Fitting a minibinder to an ArsR-type helix-turn-helix protein

How does a small protein grip a surface where greasy side chains lie among charged ones? Burying the first is favorable, but burying the second without a partner has a cost. This site on an HTH arsR-type domain-containing protein from the Terrabacteria group poses that problem to a 70-residue minibinder.

Target sequence: MAEENATSQPTHAVCESDGMPEEELLYDLADLFKVFSDTTRIKILYALMSDELSVNDLAEAIGTSQSAVSHQLRILKQSHLVKFRRDGRNIHYSLADDHVLTILDQGLTHICE

Starting binder: PEILKAFTTKDRDGNLVDVEIYRKDGKLRANLTPQDPSKRMAIGVAMFKLEGKYYAVHFTPYRYFIILLN

Co-folded model of the target and the binder:
């Protein structure tokens, strides 16, 4: 069991097993998988694996509009999978979670078996 | 086979991996070679452009996937 620290609490579900409702954790897990159930969001995640990118760069890389990319980035940010930094007027997105590749790898492995 | 694209990327541990993209039987394939053969390649992803399209190569020590982004 991992030691809980008041300053290191997760932003959605408490992952400590001491008295935590199992059902709440499963709902959070299901919500996470809903975020992965969109092809455009998966492509954005892959494009961000090796470097940070702007909305314009993402739109070019995945072949869609800047408004569509911005919409999907808002969903990904709300789920804590991406983050951004400001560089003047420019906003650069990057992955906020280092488990994304592992999750996608397991999914592709299952599909391609 | 003719090498269509060659580049170097990093795996998630920061180790350099040489990537060669080629075509065989109408499908894109990859050769992945760690620059330091004493180190085991970790999982990684690199984006590349080929013939006007964007791809990601997703690799592990055991397998790889080439994913069309655009």
């Amino acid at each position: 069991m991992a030691e809980e620290n008041a300053t290191s609490q997760p932003t959605h579900a408490v992952c400590e097993s001491d008295g935590m409702p199992e059902e709440e954790l499963l709902y959070d897990l299901a919500d996470l998988f809903k975020v992965f159930s969109d092809t455009t969001r998966i492509k954005i995640l892959y494009a961000l694996m090796s470097d940070e990118l702007s909305v314009n760069d993402l739109a070019e890389a995945i072949g869609t509009s800047q408004s569509a990319v911005s919409h999907q980035l808002r969903i990904l940010k709300q789920s804590h999978l991406v983050k951004f930094r400001r560089d003047g007027r420019n906003i650069h997105y990057s992955l906020a979670d280092d488990h994304v590749l592992t999750i996608l790898d397991q999914g592709l492995t299952h599909i391609c078996e | 086979p003719e090498i269509l694209k060659a580049f170097t990327t990093k795996d998630r541990d920061g180790n350099l991996v040489d990537v060669e993209i080629y075509r065989k039987d109408g499908k894109l394939r990859a050769n992945l070679t760690p620059q330091d053969p004493s180190k085991r390649m970790a999982i990684g992803v690199a984006m590349f452009k080929l013939e006007g399209k964007y791809y990601a190569v997703h690799f592990t020590p055991y397998r790889y996937f080439i994913i069309l982004l655009n």

Every structure and outcome here is computed, so all statements about binding are predictions rather than measurements. Each mutant is built on the running best and compared with it.

What follows from p.Tyr54His with p.Leu69Ile? The binder's Tyr54 hydrogen-bonds to target Glu60 and packs against it and Ala61, while its Leu69 meets target Lys43 and Ala47. The pair is predicted to be deleterious. Histidine keeps the bond but stops packing on Glu60, and isoleucine trades Ala47 for target Ile62, so poorer packing may be responsible.

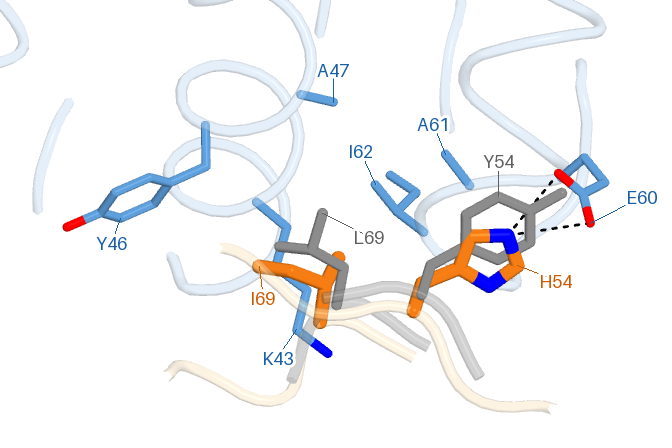
Edits p.Leu69Ile and p.Tyr54His near target Lys43, Ala47, Glu60 and Ala61, with old side chains gray, new ones orange and target residues blue. Dashes in these pictures mark polar contacts in a single prediction; the text goes by what most predictions agree on, which may be fewer bonds.

How about p.Ile43Glu with p.Leu69Phe? Binder Ile43 rests on target Leu101 and Asp105, and binder Leu69 on Lys43 and Ala47. This mutant is a far poorer predicted binder. The glutamate puts negative charge beside Asp105, which probably repels it, and binder His58 loses its bond to that aspartate. The phenylalanine, exchanging Ala47 for target Tyr46, may also contribute.

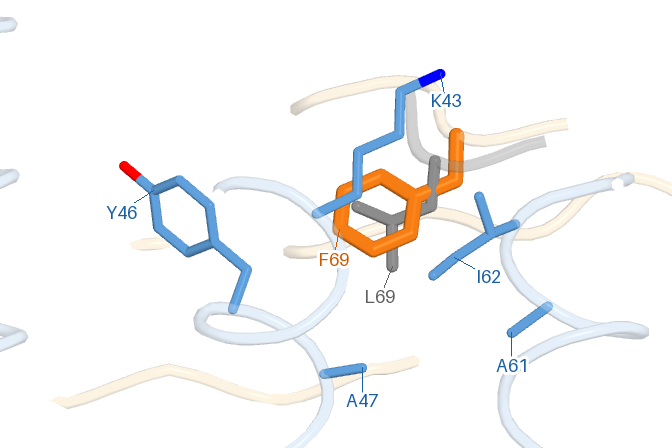
Edit p.Leu69Phe near target Lys43, Tyr46 and Ala47.

What does p.Ile67Val do to a strand residue that leans on target Tyr46? It is predicted to weaken binding. Valine still reaches the ring but, being a carbon smaller, probably covers it less well.

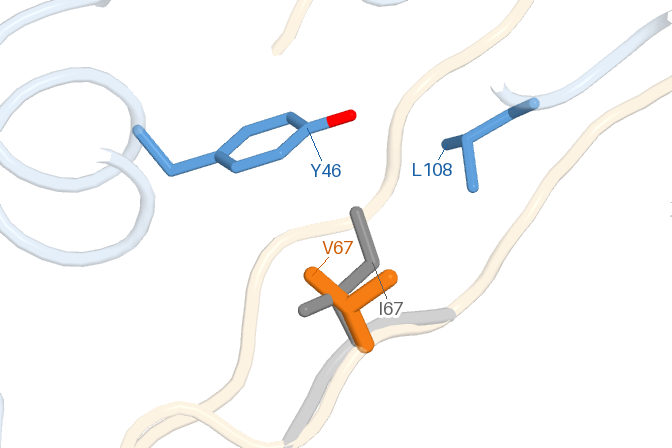
Edit p.Ile67Val with target Tyr46 and Leu108.

Where do p.Val45Ile and p.Tyr54Phe lead? Binder Val45 sits against target Tyr46, Met49 and Leu101, and binder Tyr54 bonds to Glu60. Together the edits are predicted to be highly damaging. Both residues keep their packing partners, but phenylalanine has no hydroxyl to offer Glu60. That loss, crowding by the isoleucine, or both could explain it.

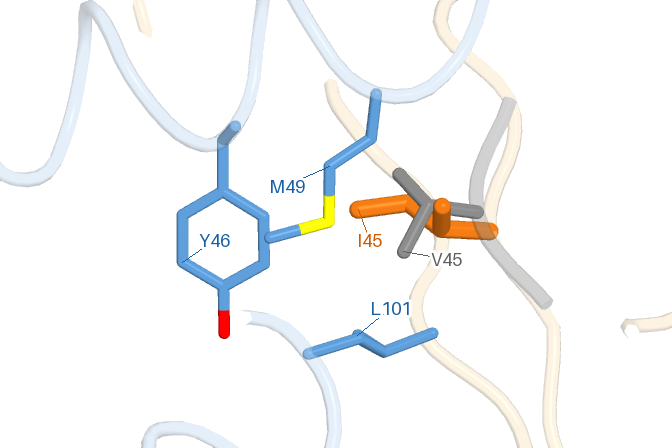
Edit p.Val45Ile among target Tyr46, Met49 and Leu101.

What happens with p.Tyr54Ile and p.Phe65Leu? These binder rings cover target Glu60 and Ala61, and Leu108 and Cys112, respectively. Predicted binding weakens sharply. Ile54 retains only Ala61 and Leu65 only Leu108, suggesting that these shorter side chains cannot span their patches.

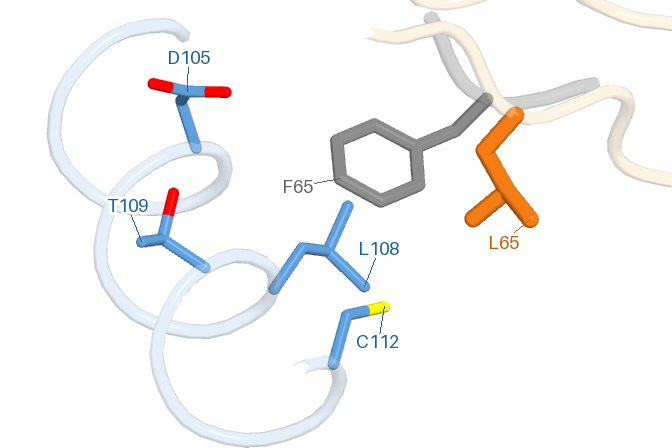
Edit p.Phe65Leu near target Leu108 and Cys112.

And p.Arg63Asn with p.Phe65Ser? Binder Arg63 forms a salt bridge with target Asp105 and a hydrogen bond with Thr109, while Phe65 covers target Leu108 and Cys112. The combination is predicted to be deleterious. Asparagine makes no lasting contact and serine only grazes Leu108, so lost charge pairing and lost burial are both plausible causes.

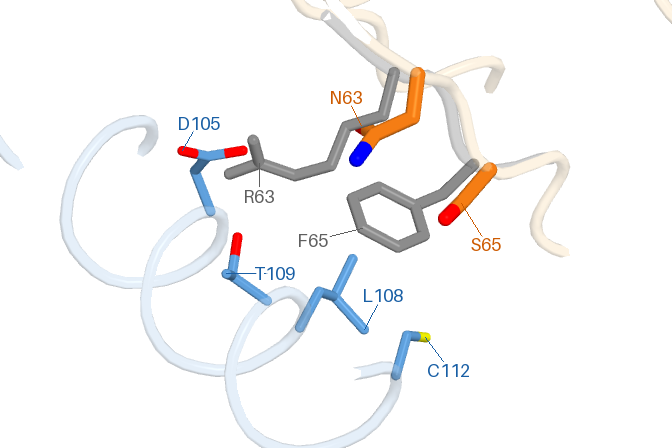
Edits p.Phe65Ser and p.Arg63Asn near target Asp105, Leu108, Thr109 and Cys112.

What comes of p.Ile67Ala with p.Asn70Phe? Binder Ile67 touches target Tyr46, and the terminal Asn70 bonds to the target's Glu60 backbone and rests on Ile62 and Gly63. The result is a much poorer predicted binder, with no reliable placement on the target. New contacts cannot be read, though trimming position 67 further would fit the valine result.

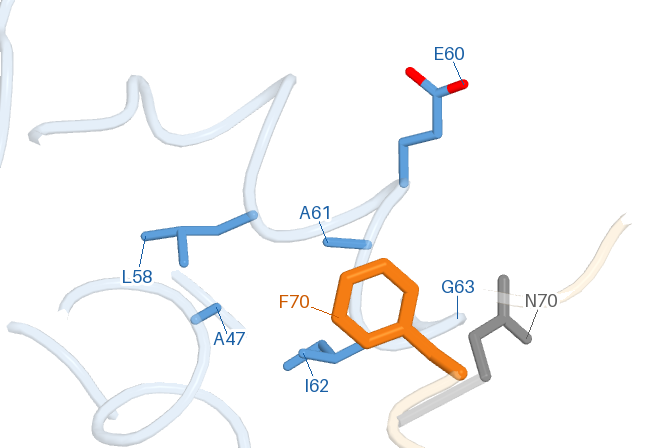
Edit p.Asn70Phe, laid onto the earlier design's pose, near target Glu60, Ile62 and Gly63.

How do p.Val45Leu and p.Leu69Pro fare? Binder Val45 meets target Tyr46, Met49 and Leu101, and the backbone of binder Leu69 hydrogen-bonds to Lys43. They are predicted to be severely damaging, and the complex is too uncertain to interpret. Leucine might crowd its site, or proline might distort the backbone.

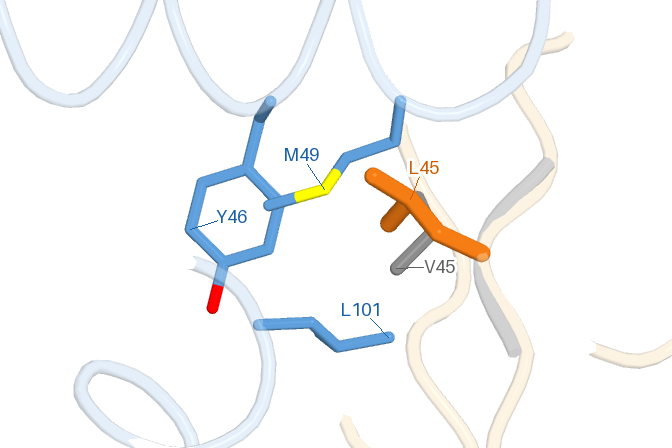
Edit p.Val45Leu, laid onto the earlier design's pose, among target Tyr46, Met49 and Leu101.

What of p.Tyr54Ile with p.Asn70Val? Both original residues hydrogen-bond to target Glu60, the asparagine to its backbone. The prediction is weaker binding. Ile54 touches only target Ala61, and Val70 packs on Ala61, Ile62 and Gly63. Nonpolar contact apparently does not make up for the missing bonds.

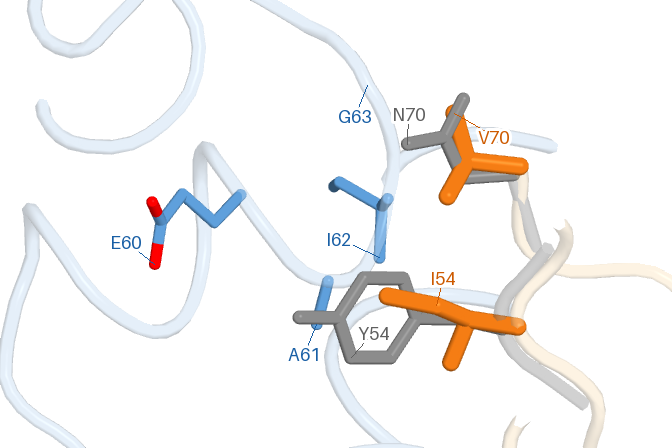
Edits p.Asn70Val and p.Tyr54Ile near target Glu60, Ala61, Ile62 and Gly63.

What does p.Val45Ala do amid target Tyr46, Met49 and Leu101? It is predicted to be beneficial and becomes the running best. Alanine keeps Met49 and Leu101 but no longer touches Tyr46. The spot may simply be tight, which would also fit the mutants carrying isoleucine or leucine here.

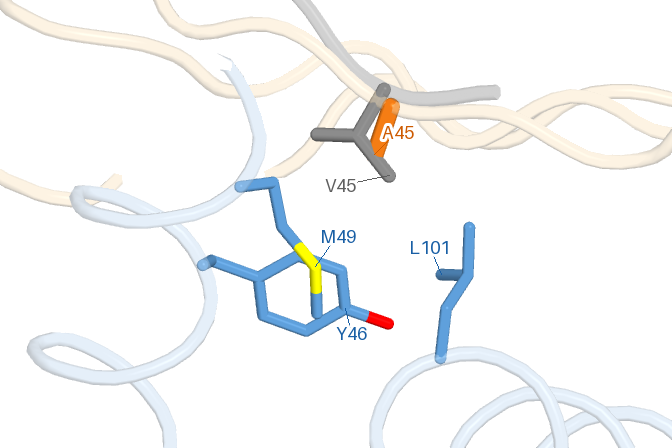
Edit p.Val45Ala among target Tyr46, Met49 and Leu101.

What about p.Ala56Val with p.Tyr62Asp? Binder Ala56 touches target Tyr46, whereas binder Tyr62, in a loop, has no stable contact. The pair is predicted to strengthen binding, and both edits are carried forward. Val56 may cover Tyr46 more fully. Asp62 also stays clear of the target, but an indirect contribution cannot be excluded.

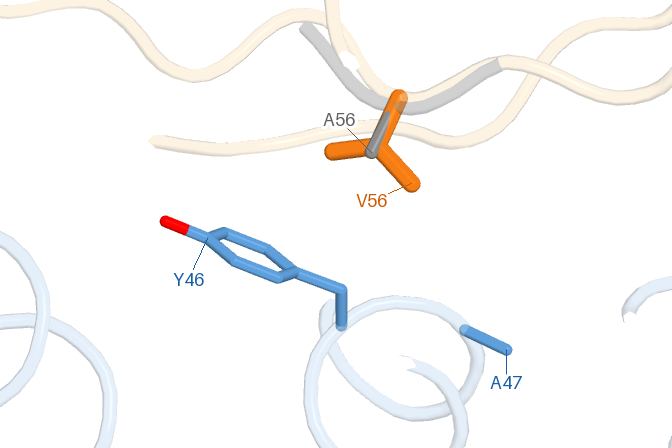
Edit p.Ala56Val near target Tyr46 and Ala47.

How does p.Thr60Tyr affect a binder position that just brushes target Asp105? It is predicted to be strongly deleterious. Tyrosine packs on Asp105 and hydrogen-bonds to its side chain and backbone, yet binder Ala45 loses target Leu101. The large ring may shift the sheet, a reminder that added bonds need not improve the overall fit.

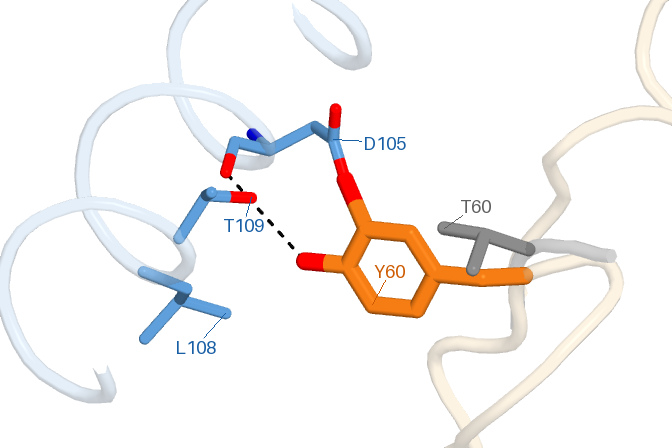
Edit p.Thr60Tyr near target Asp105, Leu108 and Thr109.

What follows from p.Met47Phe with p.Asn70Pro? Binder Met47 lies on target Ala47 and Ala61, and binder Asn70 sits by Ile62 and Gly63. This is a far poorer predicted binder. Phe47 adds target Leu53 and a backbone bond to Ser50, while Pro70 only skims the surface. A loosened tail or an ill-fitting ring could be at fault.

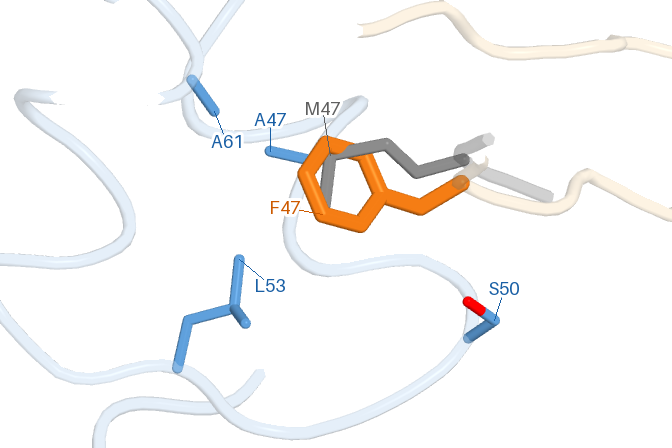
Edit p.Met47Phe near target Ala47, Ser50, Leu53 and Ala61.

And p.Ile43Leu with p.Val56Leu? Binder Ile43 contacts target Leu101 and Asp105, and Val56 contacts target Tyr46. These edits are predicted to weaken binding greatly. The leucines keep those partners and Leu43 adds target Thr102, but binder His58 leaves Leu101 and binder Leu69 leaves Ala47. The changed shapes may push neighbors out of place.

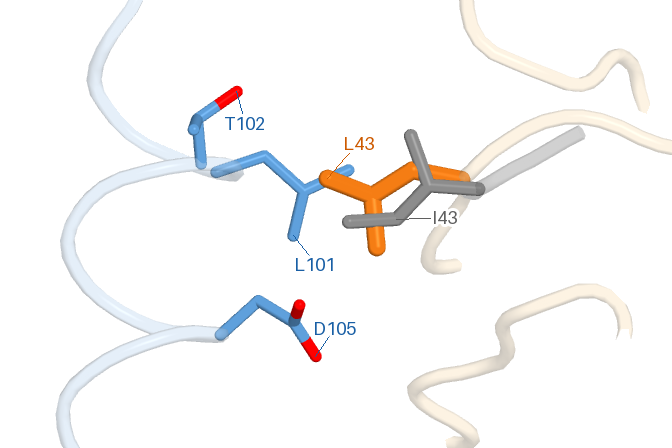
Edit p.Ile43Leu near target Leu101, Thr102 and Asp105.

Where do p.Arg12Gly and p.Phe65Tyr lead? Binder Arg12 hydrogen-bonds from a loop to target Thr102, and Phe65 covers target Leu108 and Cys112. The mutant is predicted to be advantageous and becomes the running best. Gly12 gives up its contact, Tyr65 keeps the same partners, and binder Leu69 gains target Ile62. These contacts do not clearly explain the gain or single out either edit.

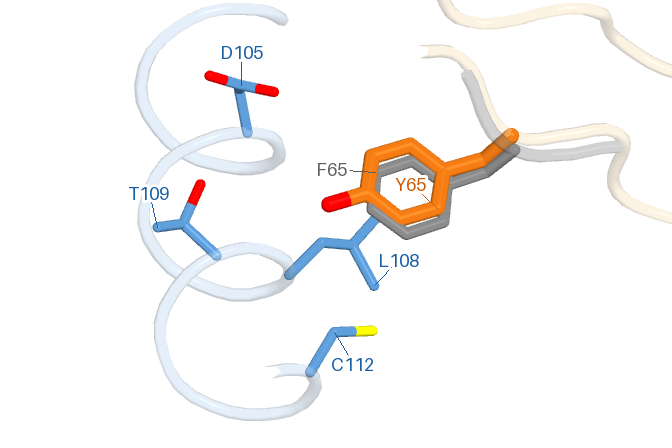
Edit p.Phe65Tyr near target Leu108 and Cys112.

What does p.Met47Lys do where methionine rests on target Ala47 and Ala61? It is predicted to be damaging. Lysine gains a backbone bond to target Ser50 but loses Ala61, as does binder Asn70. A charged tip probably suits this nonpolar patch poorly.

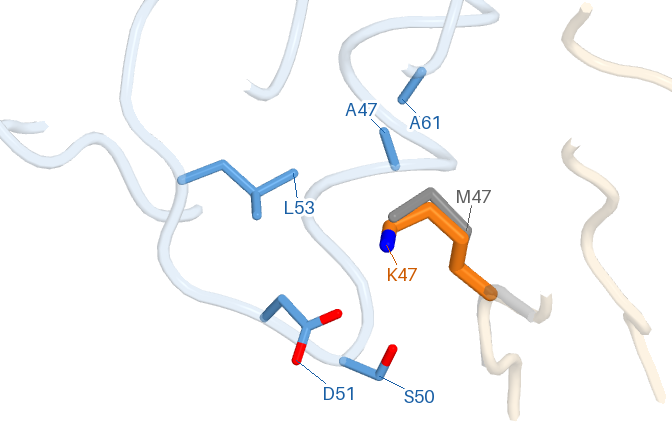
Edit p.Met47Lys near target Ala47, Ser50 and Ala61.

How do p.Ala46Gly and p.Tyr54Pro fare? Binder Ala46 lightly touches target Ser50, and Tyr54 holds target Glu60 and Ala61. Predicted binding is much weaker. Gly46 makes no steady contact, Pro54 keeps only Ala61, and binder Met47, Leu69 and Asn70 all lose packing. Glycine and proline both tend to destabilize strands, so the sheet itself may suffer.

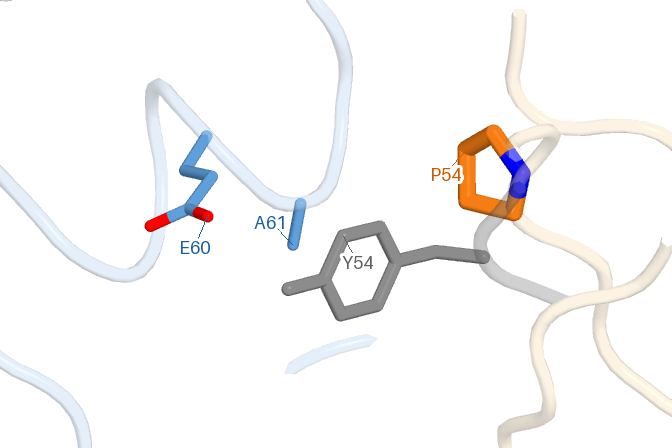
Edit p.Tyr54Pro near target Glu60 and Ala61.

The best design overall carries p.Arg12Gly, p.Val45Ala, p.Ala56Val, p.Tyr62Asp and p.Phe65Tyr. It is a far better predicted binder than the start, with a confidently modelled interface.

Final binder: PEILKAFTTKDGDGNLVDVEIYRKDGKLRANLTPQDPSKRMAIGAAMFKLEGKYYVVHFTPDRYYIILLN

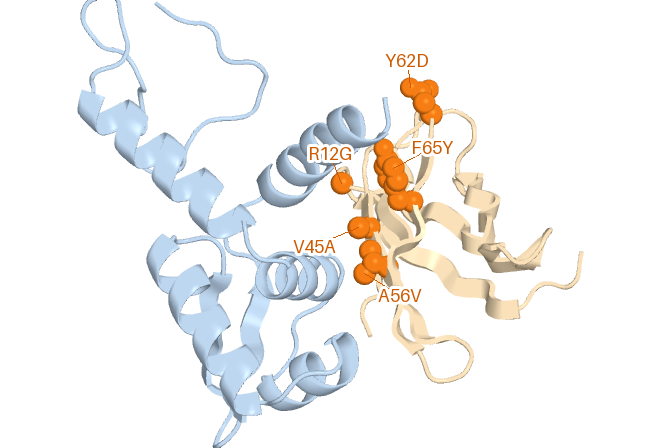
The final complex, with the target pale blue, the binder pale orange and side chains that differ from the start as orange spheres.

What, then, does this target want? The predictions favor closely sized nonpolar side chains on the binder's sheet: alanine at 45 against target Met49 and Leu101, valine at 56 and isoleucine at 67 against Tyr46, and methionine at 47 over Ala47 and Ala61. The favored design also has an aromatic ring at 65 across Leu108 and Cys112, with Ile43 and Leu69 packing from loops.

Its polar anchors are Tyr54 for target Glu60, Arg63 for target Asp105 and Thr109, and His58, which is never edited, for target Tyr46 and Asp105. The predictions disfavor a smaller residue at binder position 67, lysine at 47 and tyrosine at 60. Less certainly, because the edits come in pairs, they disfavor negative charge at 43, extra bulk at 45, leucine at 56, replacing Tyr54 or Asn70, and proline in the strands or tail.